Nanobody variants against a cystatin domain-containing protein

The target was a cystatin domain-containing protein with the sequence: MSLFVGGWSKFRAVEEEDLKVFNEAVGMLKGVDYKPLIVSTQVVAGTNFKFICNATSVTNPPHNYLAEIIVFKPLPCDEHNATITSINIIK

The starting nanobody, numbered sequentially rather than by an antibody scheme, was: QLQLVESGGGLVQAGGSLRLSCTASGSSVLMGWFRQGPGKEREFVASITVMHGRTYYVDSVKGRFTISRDNAKNTLYLQMNSLKSEDTAVYYCAAITSYSGDVEYHWGKGTRVTVSS

The two are predicted to dock like this:
């Protein structure tokens, strides 16, 4: 069966349900604290989430920048955790 | 093509205030300010979401800087109070646009802020 891939939604503010997906995928990362600001979604076999985040490195001194994190959340019936597909620093 | 034009930079004494402006030629989803101090890399300062006006600030400017936006004028502001010498930098307006899932980042040419002691 071919996968149906939709377009990306308009960016919107991050809401509680988006935060659950974000934290599931990103919450165990170390070295950088990410705070998601806006999100766009794309329907696939599951859902892709494109988060634009503030990033603060856990360094002394800290570095502050923006990052794009793409997270894949599988369909509920798969019972698999959301995972990070990519992290890109916004230069 | 989105164009960003900053203004409002200048020389100001420590403890003083300055207001930066940035006029955008088109729509965006997130706008913000970055700065680059002498001998340093460009760093994020503050951002605001276009649709809902949600703001975020780096810790070093919280309580001193206020980001805001006038939707009718498509203009971004940064009110900088209690300025310190370490705030000396070229300040850049930034905007994120989105088309068909692609995200593009746009930068202004910058406006210089010098804080004298």
């Amino acid at each position: 069966m071919s996968l149906f891939v939709g377009g990306w939604s308009k960016f919107r503010a991050v809401e509680e349900e988006d935060l659950k997906v974000f934290n599931e995928a990103v919450g165990m990362l170390k070295g950088v604290d990410y705070k998601p600001l806006i999100v766009s979604t794309q329907v696939v076999a599951g859902t892709n989430f494109k988060f634009i985040c503030n990033a603060t490195s856990v360094t002394n001194p800290p570095h502050n920048y923006l990052a794009e994190i793409i997270v894949f959340k599988p369909l509920p019936c798969d019972e698999h955790n959301a995972t990070i597909t990519s992290i890109n620093i916004i230069k | 093509q989105l164009q960003l034009v900053e203004s409002g930079g200048g020389l100001v004494q420590a403890g003083g205030s300055l207001r930066l402006s940035c006029t955008a030629s088109g729509s965006s989803v997130l706008m913000g300010w970055f700065r680059q101090g002498p001998g340093k890399e460009r760093e994020f300062v503050a951002s605001i979401t276009v649709m809902h006006g949600r703001t975020y600030y780096v810790d070093s400017v919280k309580g001193r800087f206020t980001i805001s936006r006038d939707n009718a004028k498509n203009t971004l502001y940064l009110q900088m109070n209690s300025l310190k010498s370490e705030d000396t930098a070229v300040y850049y307006c930034a905007a994120i646009t989105s088309y068909s899932g692609d995200v593009e980042y746009h930068w202004g040419k910058g406006t210089r802020v010098t804080v004298s002691s």

All structures and binding outcomes described here were predicted by computation rather than measured.

In the model, I96T appeared to leave the binder worse at binding the target. Binder I96 had lain at the edge of a hydrophobic patch formed by target I52, L66 and I90. The variant could not be placed reliably, but a smaller, more polar side chain may have suited that patch poorly. The starting sequence remained the working design.

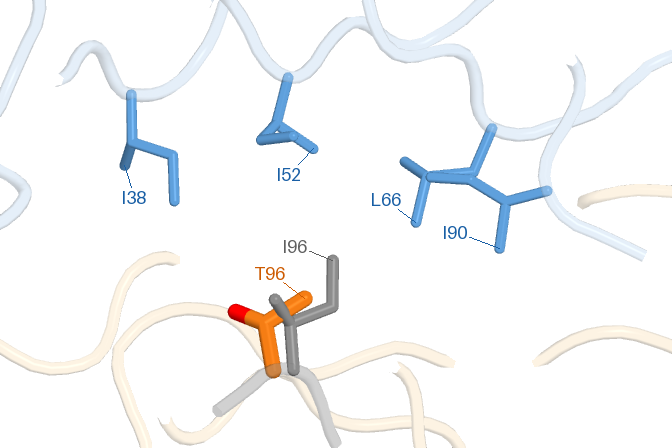
I96T is shown near target I38, I52, L66 and I90, with the old side chain gray, the new one orange and target residues blue, as in every close-up. In every panel, a dashed line is a polar contact in that particular model; the text counts only contacts that most of the models share.

The next edit was D102S, and the predicted outcome for binding was essentially no change. Aspartate and serine both only grazed target K50, suggesting that the negative charge had gained little from that lysine. The edit was not kept.

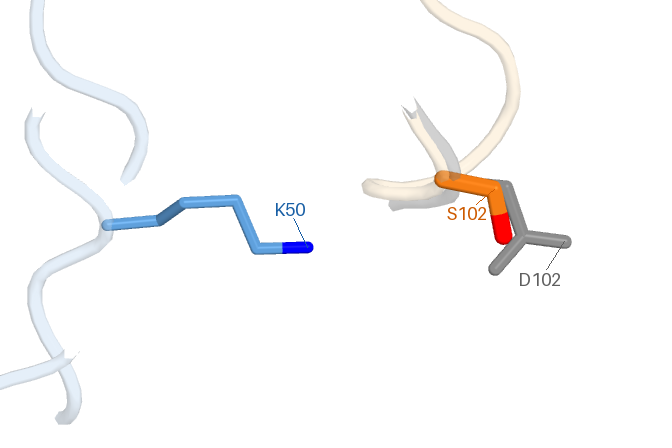
D102S is shown beside target K50.

Introducing T49I/S100R kept predicted affinity about level, and neither edit was retained. Isoleucine preserved the threonine's packing against target I38 and added A13, while arginine, like serine, merely brushed target W8. Elsewhere, binder V29 left target I38 and binder R54 lost its hydrogen bond to the backbone of target V14, so gains and losses may have cancelled.

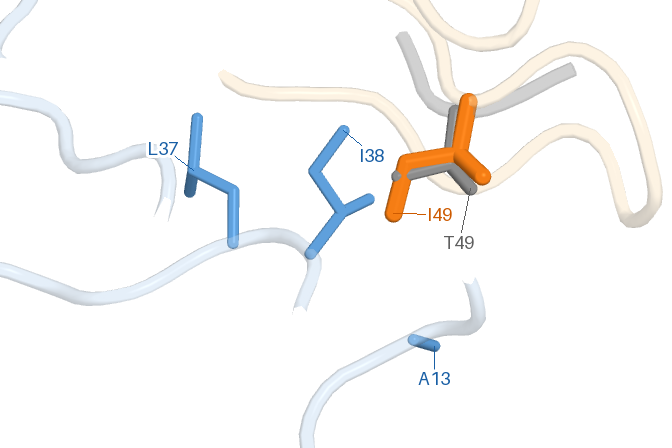
T49I is shown with target A13, L37 and I38.

L30T probably impaired binding severely, and no dependable complex was predicted. Binder L30 had rested against target I38. Threonine is shorter, polar and branched close to the backbone, and plausibly could not supply the same hydrophobic contact. Leucine stayed.

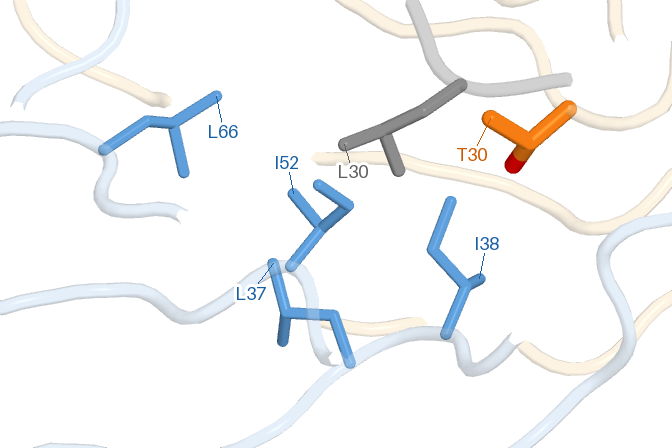
L30T is shown with target L37, I38, I52 and L66.

In the S47R/S98G/G101R variant, predicted recognition of the target was far poorer. Binder S47 had lightly touched target L37, binder S98 had packed against target F11, and the backbone of binder G101 had hydrogen-bonded to target K50. Two arginines may have crowded the interface, one bringing positive charge near that lysine, but the rejected variant gave no reliable structure and no edit could be singled out.

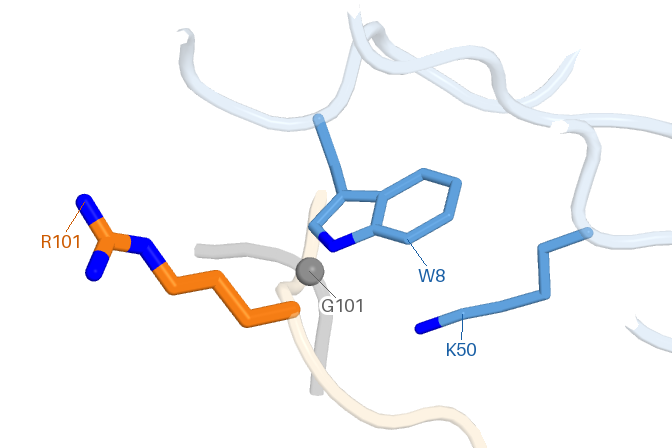
G101R is shown with target W8 and K50.

The model suggested that T49F/Y56N/D102Y left affinity far lower than before, with the binding geometry uncertain. Binder Y56 had lain across target K35, L37 and N54, hydrogen-bonding to the last, and asparagine offered much less surface. The new rings at binder 49 and 102 may also have fitted badly beside target I38 and K50. The set was dropped.

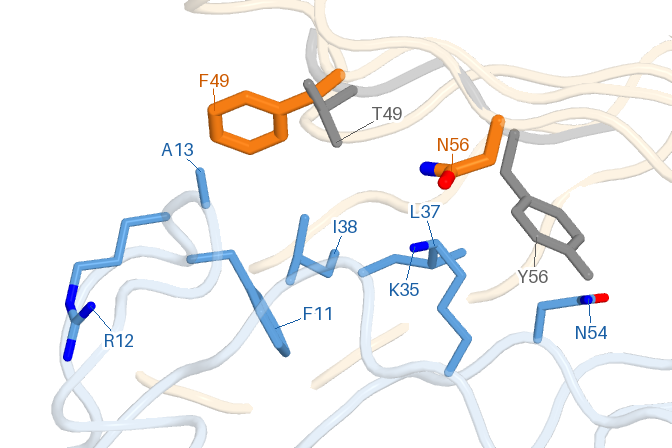
T49F/Y56N is shown with target residues including F11, K35, L37, I38 and N54.

In the model, V29K/H52L/R54W appeared to make the binder much worse at binding, and this variant, which could not be placed with confidence, was discarded. Lysine put a charge where binder V29 had met the nonpolar target F11 and I38. Tryptophan replaced the arginine that bonded to the backbone of target V14, and leucine replaced a histidine that skimmed target A13. Any of these could have contributed.

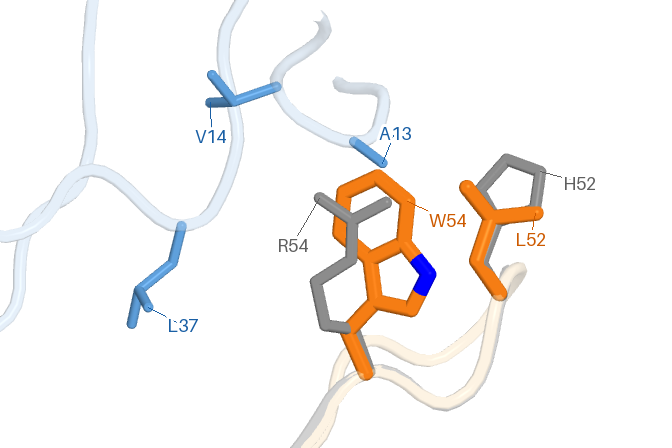
H52L/R54W is shown overlaid on the working design's pose, with target A13, V14 and L37.

The next step made the single edit H52D, and the predicted outcome was a large improvement in binding. Aspartate, like histidine, made only glancing contact with target A13, so the contacts did not explain the gain. H52D entered the working design.

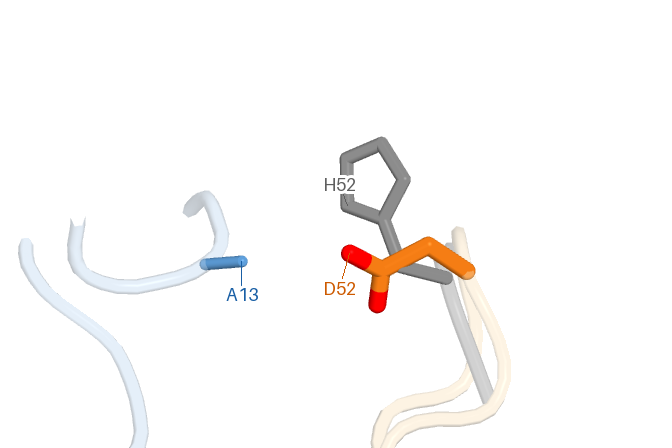
H52D is shown beside target A13.

Introducing S100D/G101S/Y105F lowered predicted affinity. Binder S101 kept the backbone hydrogen bond to target K50 and added packing against W8, and binder F105 reached target L66 as well as I90. However, binder residue 100 lost its faint contact with target W8, and binder V29 left target I38. The added packing did not translate into a gain, and the edits were set aside.

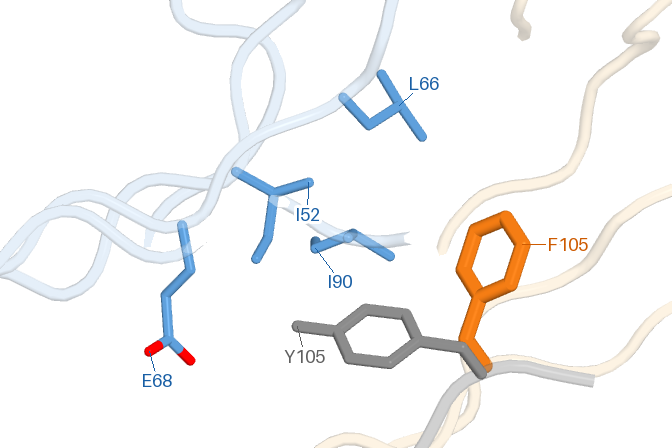
Y105F is shown with target I52, L66, E68 and I90.

Y56H/S100T/Y105H probably impaired binding, according to the model, and was not kept. Binder H56 held target K35 and L37 but lost both packing and hydrogen bond with N54. Binder T100 made no lasting contact, while binder H105 met target L66 and I90. Binder E41 and V103 gained target H63 and I90, respectively, but binder F44, V58 and W107 lost target Y65, N64 and K91, suggesting an unfavorable shift across the interface.

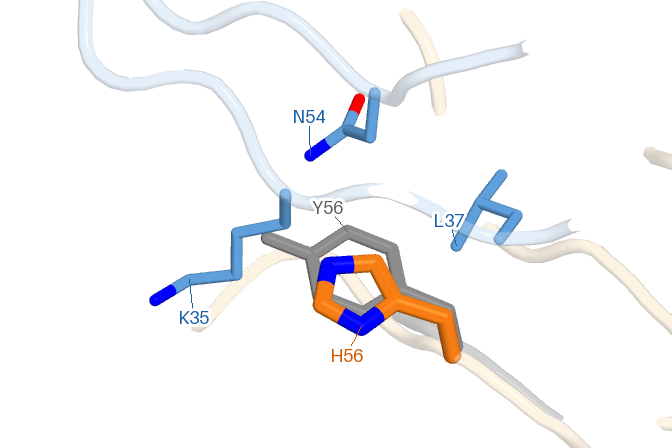
Y56H is shown with target K35, L37 and N54.

In the L30V variant, computed recognition was far poorer, with no trustworthy bound arrangement. Binder L30 touched target L37, I38 and I52 only lightly in the working design, yet even a nonpolar replacement fared badly. Taken with L30T, this suggested that leucine's length or shape mattered beyond its hydrophobicity, and it was retained.

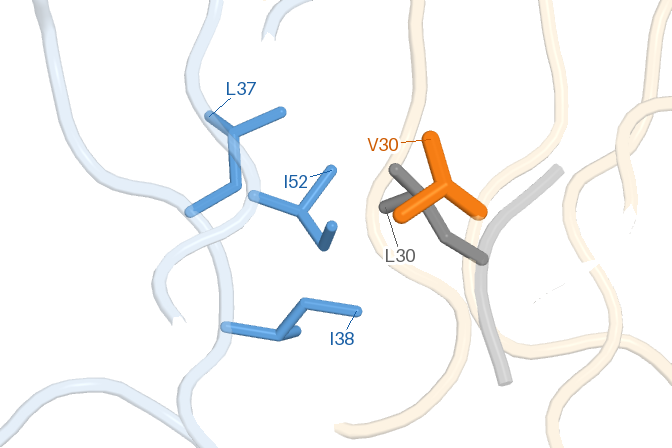
L30V is shown with target L37, I38 and I52.

The model suggested that Y56F/S98G/Y105M left affinity higher than before. Binder F56 still covered target K35, L37 and N54 without the tyrosine's hydrogen bond, so the ring seemed more important than the hydroxyl. The flexible binder M105 packed against target L66 in addition to I90. Glycine loosened the contact with target F11, and binder V29 left target I38. All three edits were carried forward, their separate contributions unknown.

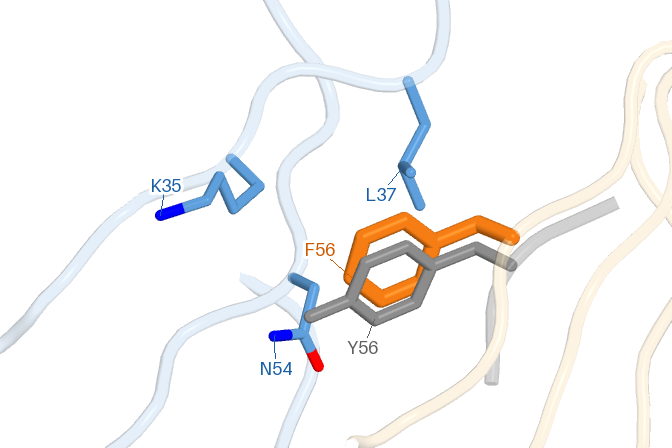
Y56F is shown with target K35, L37 and N54.

In the model, G98Y/M105V appeared to leave the binder far worse at binding. Locally both looked reasonable: tyrosine packed against target F11, and valine added target K91 to L66 and I90. Binder V29, E41 and T49 also gained contacts. But binder F44 lost its packing against target N64 and Y65 and its backbone-to-backbone hydrogen bond with N64, which may have outweighed those gains. The pair was rejected.

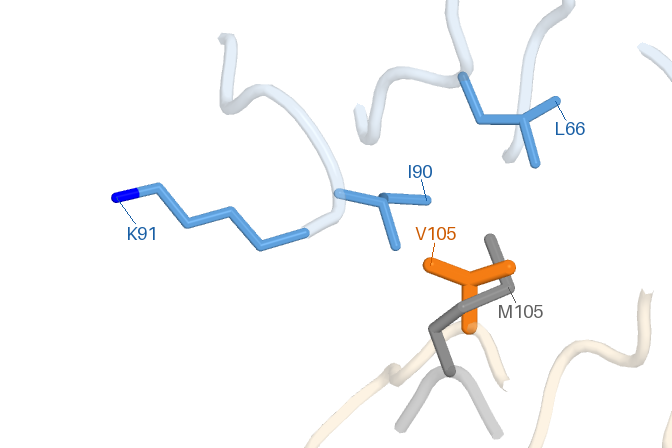
M105V is shown with target L66, I90 and K91.

The binder next received M51D, and the predicted outcome was an improvement in binding. Methionine had made no consistent contact, whereas aspartate came just within reach of target K10. Attraction between the opposite charges was a plausible cause, and the edit joined the working design.

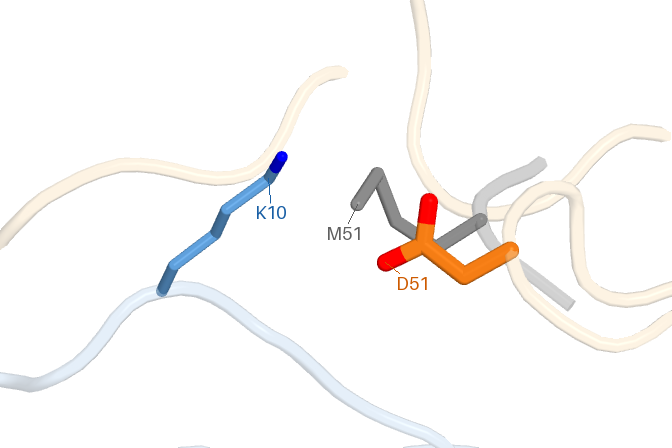
M51D is shown beside target K10.

Introducing T49A/F56D/G101L sharply lowered predicted affinity. Binder D56 formed a salt bridge with target K35 and a hydrogen bond with N54, but gave up L37. Binder A49 lost light contacts with target A13 and L37, while binder L101 added target W8 and kept the bond to K50. Binder F44 left target Y65, and target E15 lost both a salt bridge with binder R54 and a like-charge approach to binder D52. The new polar bonds apparently could not repay the lost packing, and none of the edits was kept.

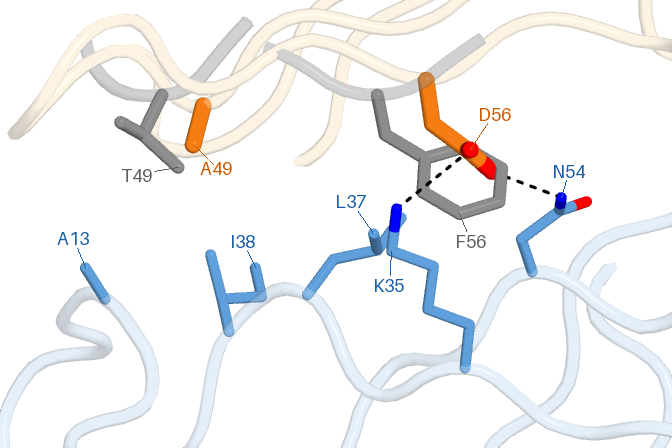
T49A/F56D is shown with target A13, K35, L37, I38 and N54.

F56Y/M105I probably impaired binding, by the model's estimate. Tyrosine restored the hydrogen bond to target N54 with the same packing partners, and isoleucine lay against target I90, as methionine did in this working design. The contacts offered no reason for the decline, and the pair was dropped.

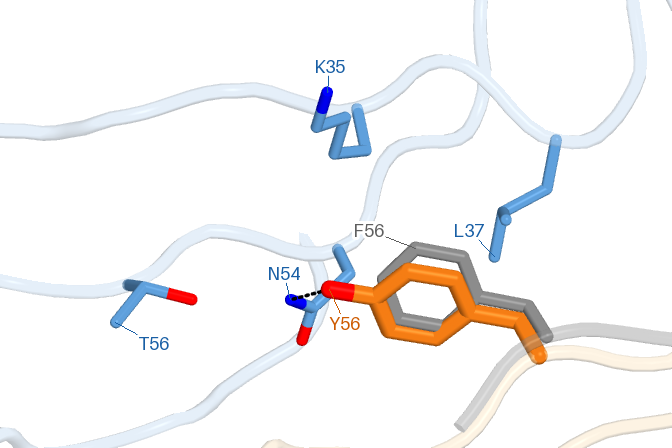
F56Y is shown with target K35, L37, N54 and T56.

In the variant carrying M105I alone, predicted recognition was also poorer, so this edit could have accounted for the preceding result. Contact with target I90 persisted. Isoleucine's branched, stiffer side chain may have adapted less well to the surface, although the contacts did not show this. Methionine stayed.

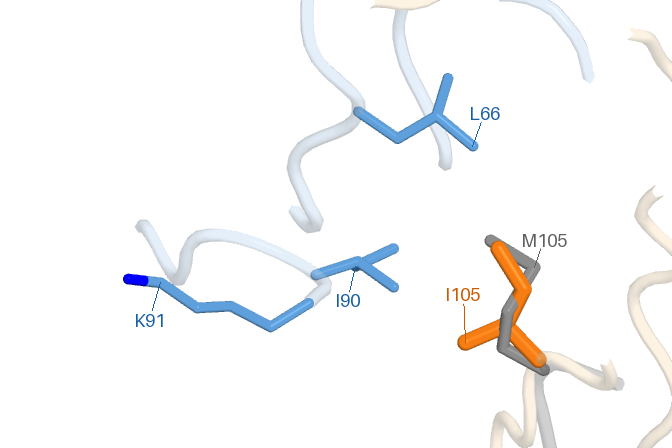
M105I is shown with target L66, I90 and K91.

The model suggested that G98S/S100D left affinity higher than before. Serine restored packing against target F11, which glycine had only brushed, while aspartate eased away from target W8. Binder R54 also gained packing against target A13. Both edits were kept, though neither could be credited alone: S100D had earlier been part of a losing set, and glycine at 98 part of a winning one.

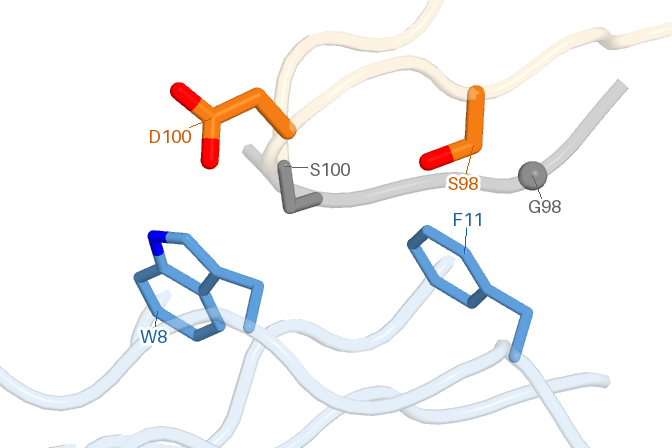
G98S/S100D is shown with target W8 and F11.

The best design overall carried M51D/H52D/Y56F/S100D/Y105M and was predicted to bind far better than the start, with a confidently modelled interface. Its sequence was: QLQLVESGGGLVQAGGSLRLSCTASGSSVLMGWFRQGPGKEREFVASITVDDGRTFYVDSVKGRFTISRDNAKNTLYLQMNSLKSEDTAVYYCAAITSYDGDVEMHWGKGTRVTVSS

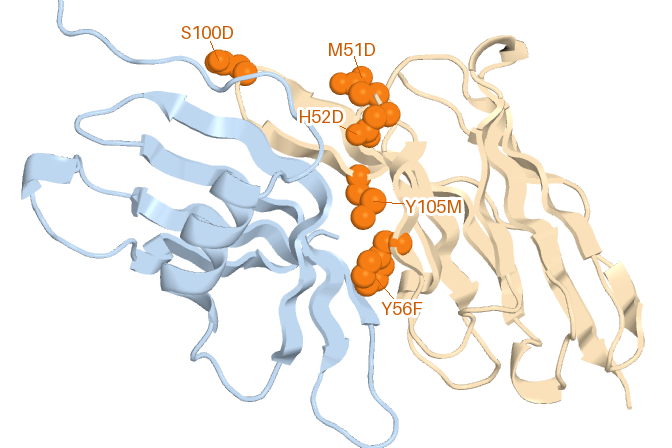
The final complex is shown with the target pale blue, the binder pale orange and the side chains that differ from the start as orange spheres.

The predictions favored a binder that covered the target's strands with nonpolar side chains. Binder F44 lay against target N54, N64, Y65 and L66, with a backbone hydrogen bond to N64, and was flanked by binder F34 and V58. Binder 56 did best with phenylalanine or tyrosine over target K35, L37 and N54, binder 30 with leucine against target I38, and binder 105 with methionine against target L66, I90 and K91. Binder V29, S98 and V103 surrounded target F11, while binder R54 and G101 supplied hydrogen bonds to target V14 and K50. Aspartate was favored at binder 51, which formed a salt bridge with target K10 in the final complex, and at 52, for reasons that remained unclear.

The predictions argued against shortening binder L30, placing threonine at 96 or using isoleucine at 105. Less certainly, since the edits came in groups, they disfavored valine at 105, smaller polar residues at 56 and replacements for G101. Extra contacts elsewhere brought no predicted gain in any variant that loosened the hold of binder F44.